Student: I'd like to work out what makes a nanobody better against one target, the putative chemosensory protein CSP8 from the fire ant Solenopsis invicta. Residues are numbered sequentially along each chain as shown.
The target: MCILAEELQPYPSEYDIYVPKILANDVVRQKAVDCYLKKGPCTEQEKLATDLFRDALKTNCKKCGEKQKEHVKILTEWFVKNQPDTWKLIIENVDS
The starting nanobody: QVKLEESGGGLVQAGRSLRLSCAASEHTLRSYDVGWFRQAPGKERESVAVIDSDTGSISYADSVKGRFTISRDNAKKTLYLQMNSLKPEDTAVYYCAAIDVDSLFPPSWGQGTQVTVSS

A model of the two together, with the target as the first chain:
């Protein structure tokens, strides 16, 4: 059983593009949220990203590298400020 | 997926400049999020400079702010990285990447161009 095997892989550098896109683009963001909440389809990239985000929240980012910590912080702050109801759903589904 | 080819790398003395180019073969880059990334020996690949297709906003890594400038020419299907005041710490293989936000496929990457900065 390989729980968290993805945490041994380099954190995708292209998330320096993807994470700001989630913040800036309502369509991209909603697709990612729907994938995370299992309310919509997931591309392979969205599945990986949401799995990494879920694992980071679940572990309180104890296994995060520096870049991943930055992205988790930016995403958390944005949702808490701009979409708190969505953030509540995200947190309620961290173990899903 | 877009086909990308980087060029312009080489050996250069610290304090000097280089300009990297990334040519897209089949598509304009207007609707793509694009960026330059680099991977130094023994390190993970990191972003250097990125352009958001929706806002046009440009973001730079802290280590290169004020020294590097990303730009693009959509008519020529080319992305550029002007690298001034180069330091030995800038030594890396430099990659360009493009992401079509509508398809959400994995990024298209070039094969990379080596930049080596000697002291």
């Amino acid at each position: 059983m390989c729980i968290l095997a993805e945490e041994l892989q380099p954190y995708p550098s292209e998330y320096d593009i993807y994470v700001p896109k989630i913040l800036a683009n309502d369509v991209v963001r909603q697709k990612a949220v729907d994938c995370y909440l299992k309310k919509g389809p997931c591309t392979e990239q969205e599945k990986l990203a949401t799995d990494l985000f879920r694992d980071a929240l679940k572990t309180n980012c104890k296994k995060c590298g520096e870049k991943q910590k930055e992205h988790v912080k930016i995403l958390t702050e944005w949702f808490v400020k701009n979409q708190p109801d969505t953030w509540k759903l995200i947190i309620e589904n961290v173990d899903s | 997926q877009v086909k990308l080819e980087e060029s312009g790398g080489g050996l250069v003395q610290a304090g000097r400049s280089l300009r990297l180019s990334c040519a897209a073969s089949e598509h304009t880059l207007r609707s793509y999020d694009v960026g330059w990334f680099r991977q130094a020996p023994g390190k993970e690949r990191e972003s250097v400079a990125v352009i958001d297709s929706d806002t046009g906003s440009i973001s730079y890594a802290d280590s290169v702010k004020g020294r590097f400038t990303i730009s693009r020419d959509n008519a020529k299907k080319t992305l550029y990285l002007q690298m001034n005041s180069l330091k030995p710490e800038d030594t890396a293989v430099y990659y360009c990447a493009a992401i079509d936000v509508d398809s959400l496929f994995p990024p298209s990457w070039g094969q990379g161009t080596q930049v080596t900065v000697s002291s």
How does this design sit on the target?

Tutor: Mostly along a helical stretch of the target, using all three CDRs and some framework. Bear in mind that the poses and the outcomes alike come from a structural model; they are plausible predictions, and no experiment has checked them.

In the modelled pose, the target offers a greasy residue, Ile17, flanked by charged ones, Glu14 and Lys21. The binder's Asp33 in CDR1 and its Asp52 and Asp54 in CDR2 all form salt bridges with target Lys21. Asp54 also hydrogen-bonds to target Asn25, and binder Ser53 to Lys21. Binder Val50 and Ile99 lie against Ile17, joined by framework Phe37. In CDR3, Val101 touches Lys21, Leu104 touches target Lys31, and Pro107 sits against Glu14, as does framework Trp109. Framework Ser47 hydrogen-bonds to target Asp16.

Student: Let me start in CDR3, with two neighbouring prolines changed together: P106K + P107A. What happens?

Tutor: The double mutant ranks far worse than the starting design, which stays the incumbent. Pro106 only grazes target Gln45, while Pro107 rests against Glu14. With Lys106 and Ala107 in place, the model no longer settles on a convincing way to dock. Alanine is smaller than proline, so lost contact at Glu14 may contribute, but this mutant alone can't say which mutation does the damage.

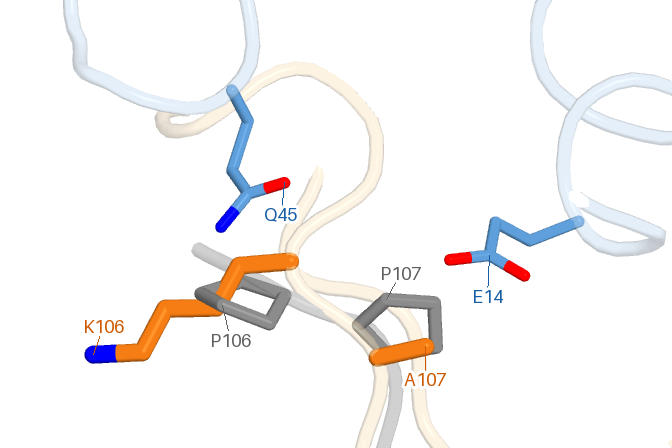
P106K + P107A, with the old side chains in gray, the new ones in orange and target residues Glu14 and Gln45 in blue. Here and below, any dashes link polar atoms that lie close in one sampled model; a bond that most other predictions lack is treated as absent in the text.

Student: Next, a pair that spans CDR1 and CDR3: D33L + P106L. Both positions become leucine.

Tutor: This one also underperforms in silico by a wide margin, and the incumbent is unchanged. Asp33 touches Ile17 and forms a salt bridge with Lys21; Pro106 has only its slight contact with Gln45. The mutant has no dependable pose. Leucine could still suit Ile17, but it has no charge to offer Lys21, which is a likely part of the problem. The two mutations remain entangled.

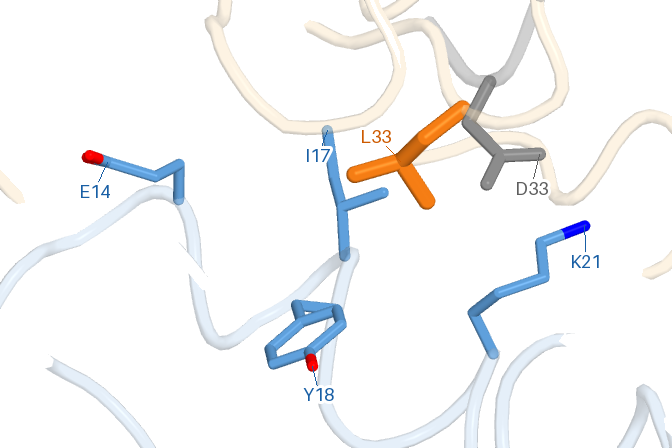
D33L laid onto the earlier design's pose, with target residues Glu14, Ile17, Tyr18 and Lys21.

Student: What about D54N + I99A? The first is in CDR2 and the second in CDR3.

Tutor: Computed binding goes down sharply, so the starting design remains the incumbent. Asp54 holds Lys21 by charge and Asn25 by a hydrogen bond, while Ile99 covers Ile17. Asparagine stays polar but loses the negative charge, and alanine offers much less greasy surface. Either loss could plausibly hurt, and the docking prediction falls apart with both, so the blame can't be divided.

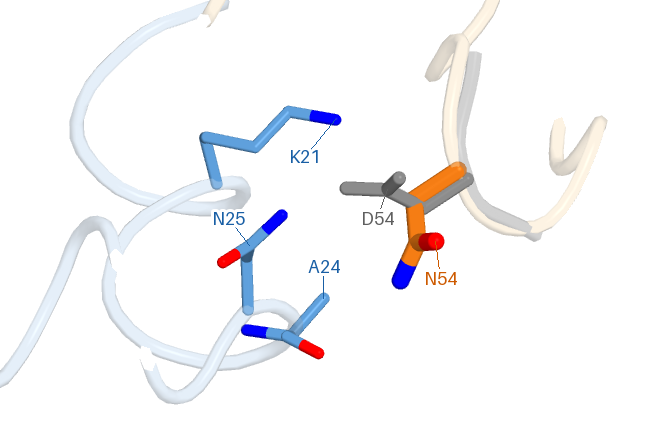
D54N laid onto the earlier design's pose, with target residues Lys21, Ala24 and Asn25.

Student: Suppose the charge is kept: D52E in CDR2, together with L104F in CDR3.

Tutor: The mutant still ranks far worse, and the incumbent holds. Asp52 pairs with Lys21, and Leu104 lies against Lys31. Glutamate keeps the negative charge but is longer, and phenylalanine is bulkier than leucine, so size may matter at one site or both. The model finds no trustworthy arrangement for the pair, and nothing here separates them.

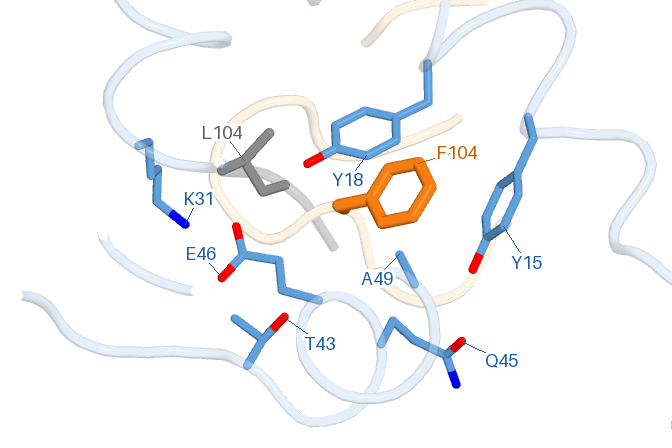
L104F, with target residues Tyr15, Tyr18, Lys31, Thr43, Gln45, Glu46 and Ala49.

Student: Then take position 52 by itself: D52G, which removes the side chain.

Tutor: It is predicted to bind much worse than the incumbent, which is still the starting design. The salt bridge from Asp52 to Lys21 can't form with glycine, and the predicted complex loses its definition. Since this is a single mutation, the result does belong to position 52. The likely reason is the missing negative charge.

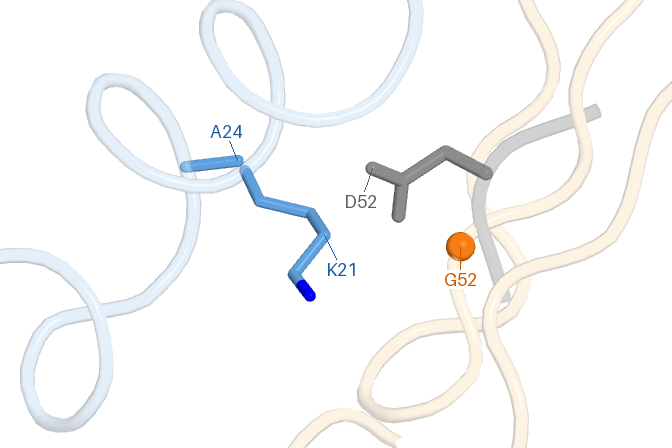
D52G, with target residues Lys21 and Ala24.

Student: Back to CDR3, with just one of the earlier proline changes: P106K.

Tutor: This mutant outperforms the starting design in silico and becomes the new incumbent. Lys106 does no more than Pro106 did, a slight touch on Gln45. The visible gain is next door, where the binder's Phe105 now reaches target Val28. That greasy contact may help, though the link to Lys106 is unclear. The result also casts light on P106K + P107A: as P106K is acceptable alone, suspicion shifts to the loss of Pro107.

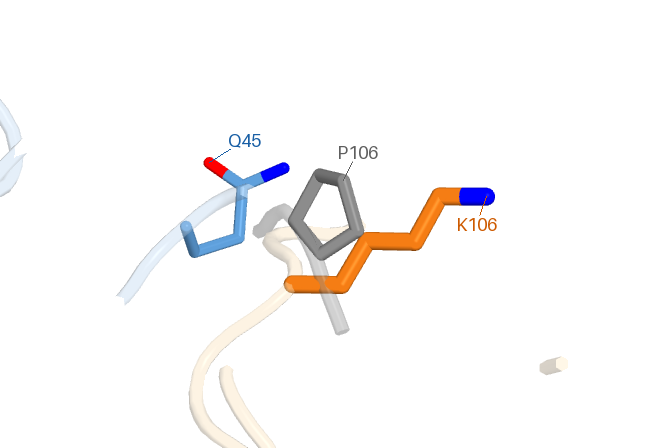
P106K, with target residue Gln45.

Student: With Lys106 carried forward, how about D33I in CDR1?

Tutor: It ranks far worse, and the P106K design stays the incumbent. Asp33 again gives up its salt bridge with Lys21, this time with no second mutation to confuse matters, and the model can't place the binder with confidence. Isoleucine is greasy, as Ile17 is, yet that doesn't rescue it. The charge at 33 seems to be what counts.

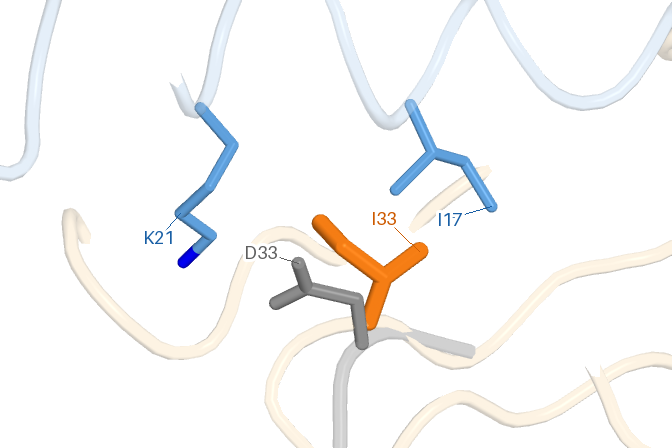
D33I laid onto the earlier design's pose, with target residues Ile17 and Lys21.

Student: Now V101F in CDR3, a small greasy side chain swapped for a large aromatic one.

Tutor: Computed binding goes up, and this mutant is the new incumbent. Val101 touches only Lys21. Phe101 spreads over Ile17, Tyr18, Lys21 and Val28, while Phe105 gives up its contact with Val28. A larger aromatic surface suits this mostly greasy patch, which probably accounts for the gain.

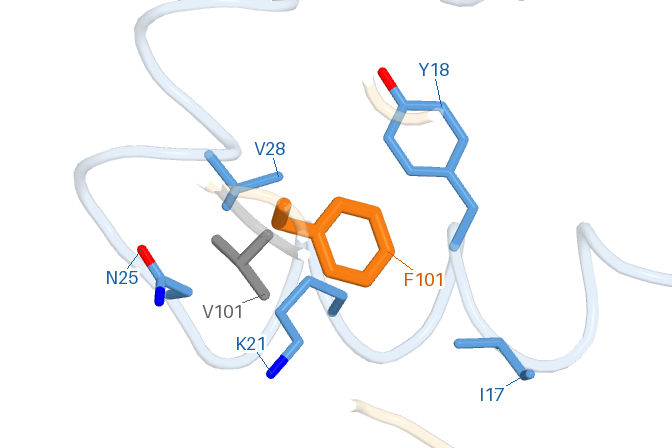
V101F, with target residues Ile17, Tyr18, Lys21, Asn25 and Val28.

Student: Could an aromatic residue serve in CDR2 as well? I'm thinking of D54W.

Tutor: That mutant is predicted to bind far worse, so the V101F design remains the incumbent. Asp54 has a salt bridge with Lys21 and a hydrogen bond to Asn25, and no reliable pose survives its replacement. Tryptophan is bulky and carries no negative charge, so it is a poor substitute beside a lysine.

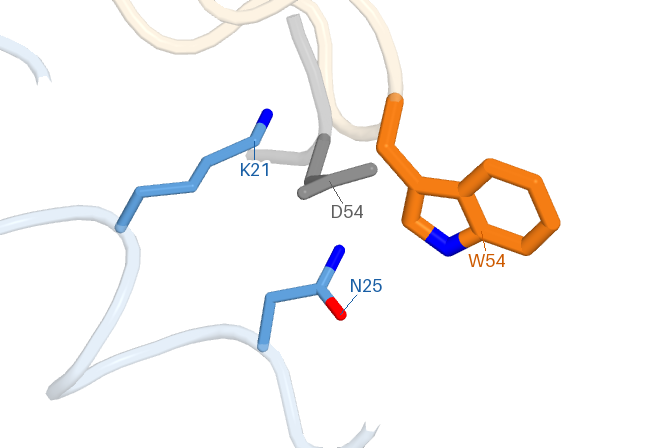
D54W, with target residues Lys21 and Asn25.

Student: And G35D in CDR1 combined with V50P in CDR2?

Tutor: The pair underperforms badly in silico, leaving the incumbent in place. Gly35 just brushes Ile17, and Val50 lies against it. Aspartate would bring a charge close to that greasy residue, a probable mismatch, while proline may disturb the loop that holds position 50. The model gives no firm pose, and the two effects can't be told apart.

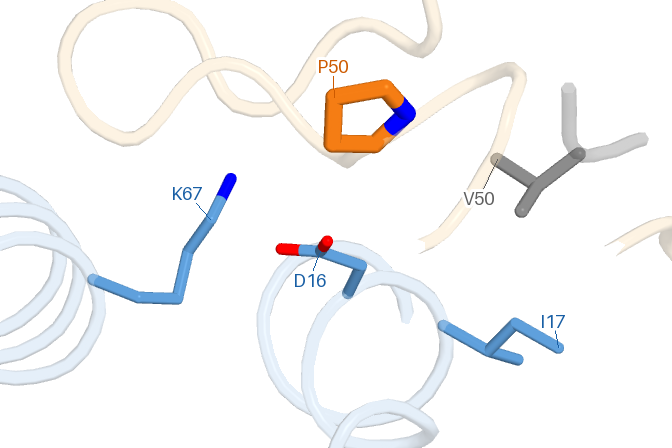
V50P laid onto the earlier design's pose, with target residues Asp16, Ile17 and Lys67.

Student: Two more in CDR3: S103T + F105G. The second removes a large aromatic side chain.

Tutor: This mutant ranks better and takes over as the incumbent. Residue 103 has no lasting contact with the target as either serine or threonine. Phe105 lies against Tyr18 and Gln45, and Gly105 only skims Gln45. So the design improves while losing contact, which the contacts don't explain. Nor do we know which mutation helps.

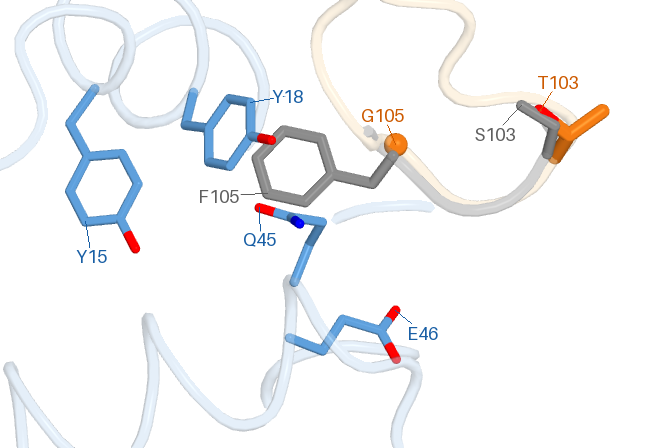
S103T + F105G, with target residues Tyr15, Tyr18, Gln45 and Glu46.

Student: Position 107 faces an acidic residue, Glu14. Does P107K work?

Tutor: No, it ranks far worse, and the incumbent stands. Pro107 sits against Glu14, and a lysine there could in principle pair with that negative charge. Even so, the model loses its confident pose. Opposite charge evidently isn't enough here, and the contacts don't show why.

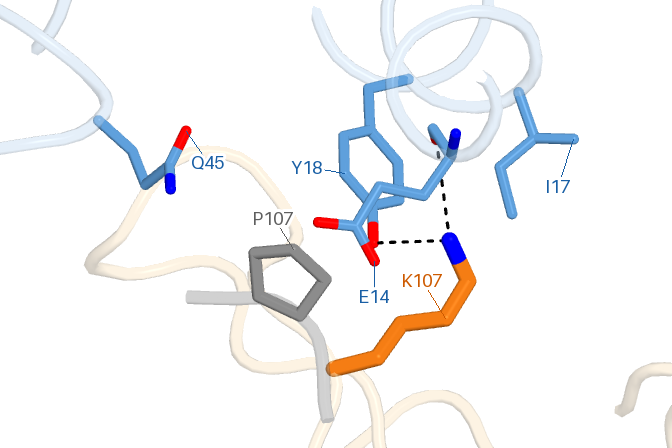
P107K, with target residues Glu14, Ile17, Tyr18 and Gln45.

Student: Would P107H, with a ring instead of a long chain, be any different?

Tutor: Computed binding again falls a long way, and the incumbent is kept. Histidine replaces proline's contact with Glu14 but yields no pose the model trusts. Alanine, lysine and histidine differ in size and polarity, and every mutant lacking Pro107 fails, so proline itself may be what this spot needs, perhaps for the loop's shape.

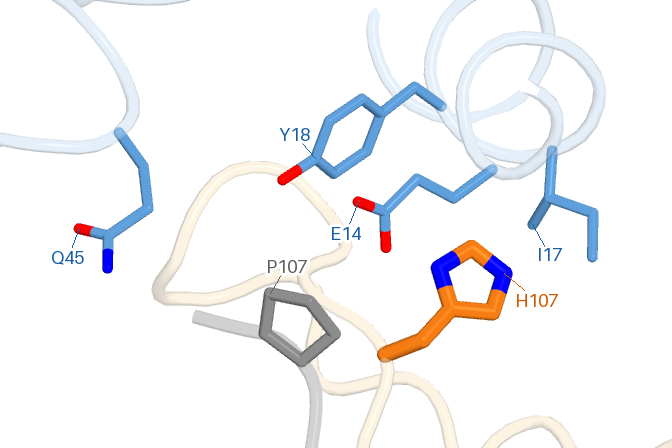
P107H, with target residues Glu14, Ile17, Tyr18 and Gln45.

Student: In CDR2, what does the gentle change S53T do?

Tutor: It ranks about level with the incumbent, which is retained. Ser53 hydrogen-bonds to Lys21, whereas Thr53 merely grazes it. Elsewhere, Phe101 loses its contacts with Ile17, Tyr18 and Lys21 but gains a hydrogen bond from its backbone to Lys21, and Leu104 now reaches target Ile22 and Val28. These gains and losses may roughly cancel.

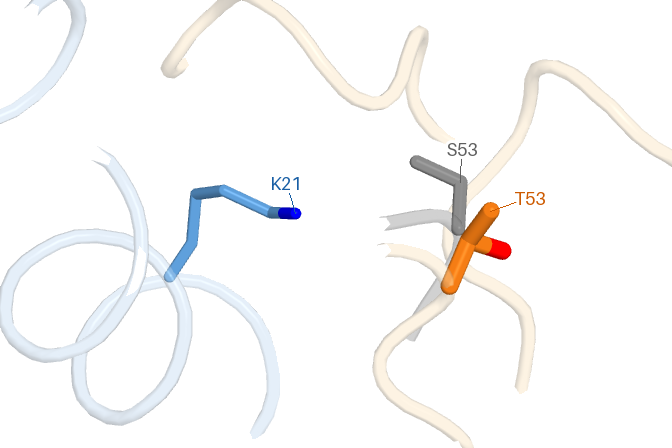
S53T, with target residue Lys21.

Student: Position 52 once more, now as D52P?

Tutor: The mutant ranks worse, though not drastically so, and the incumbent remains. Pro52 scarcely meets Lys21, where Asp52 had a salt bridge. The hydrogen bonds from Ser53 to Lys21 and from Asp54 to Asn25 disappear too. Losing the charge at 52 is the simplest explanation.

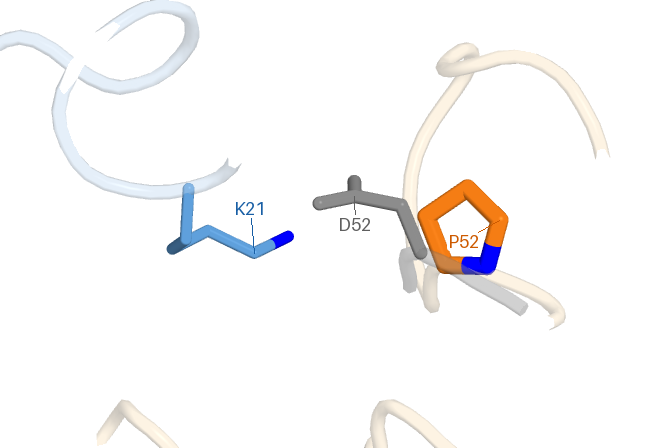
D52P, with target residue Lys21.

Student: Since Lys21 is positive, does S53E add anything?

Tutor: It comes out roughly equal to the incumbent, so nothing is carried forward. Glu53 has only a glancing contact with Lys21, in place of Ser53's hydrogen bond. An extra negative charge nearby brings no predicted gain, perhaps because three aspartates already serve that lysine.

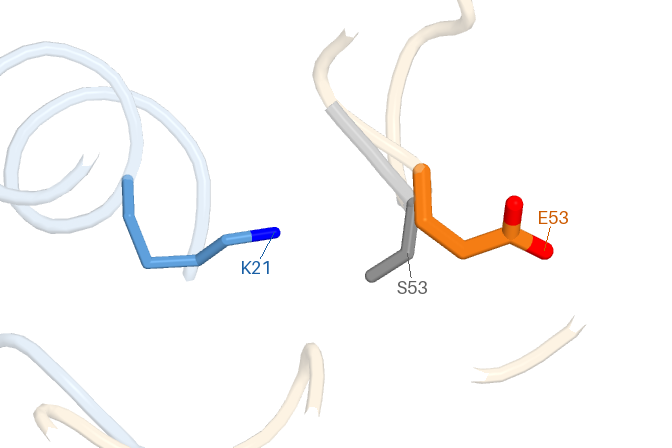
S53E, with target residue Lys21.

Student: Which design is the overall best, then?

Tutor: The S103T + F105G mutant, which also carries P106K and V101F. It ranks far better than the starting design, and its modelled interface is confident.
The final sequence: QVKLEESGGGLVQAGRSLRLSCAASEHTLRSYDVGWFRQAPGKERESVAVIDSDTGSISYADSVKGRFTISRDNAKKTLYLQMNSLKPEDTAVYYCAAIDFDTLGKPSWGQGTQVTVSS

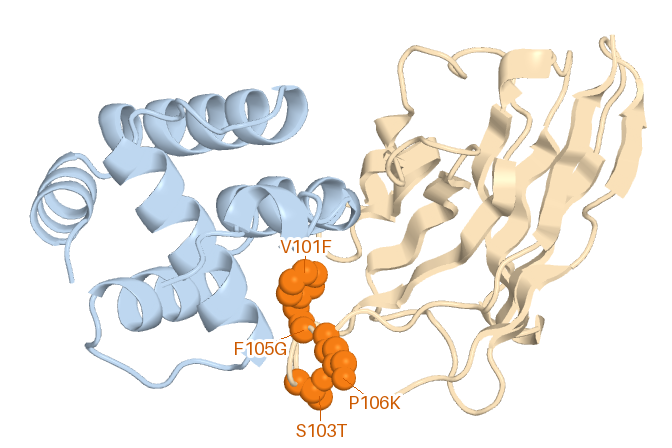
The whole final complex, with the target in pale blue, the binder in pale orange and the side chains that differ from the start as orange spheres.

Student: So what does this target want from a binder?

Tutor: The predictions favor negative charge around Lys21. Aspartate is best at 33, 52 and 54: uncharged replacements do worse at all three, though D54N was tried only alongside I99A. Glutamate at 52 is doubtful, as it was tested only with L104F. Position 53 is more forgiving, with serine, threonine and glutamate ranking about the same.

Around Ile17, Tyr18 and Val28, they favor greasy surface, above all a large aromatic at 101. Val50 and Ile99 also cover Ile17 and look worth keeping, but their replacements were only tested in pairs. Pro107, against Glu14, is best left alone. Lysine suits 106, while the benefit of Thr103 with Gly105 belongs to the pair and remains unexplained.

What to avoid is trading the aspartates facing Lys21 for greasy or bulky residues, or assuming that more contact always means a better prediction.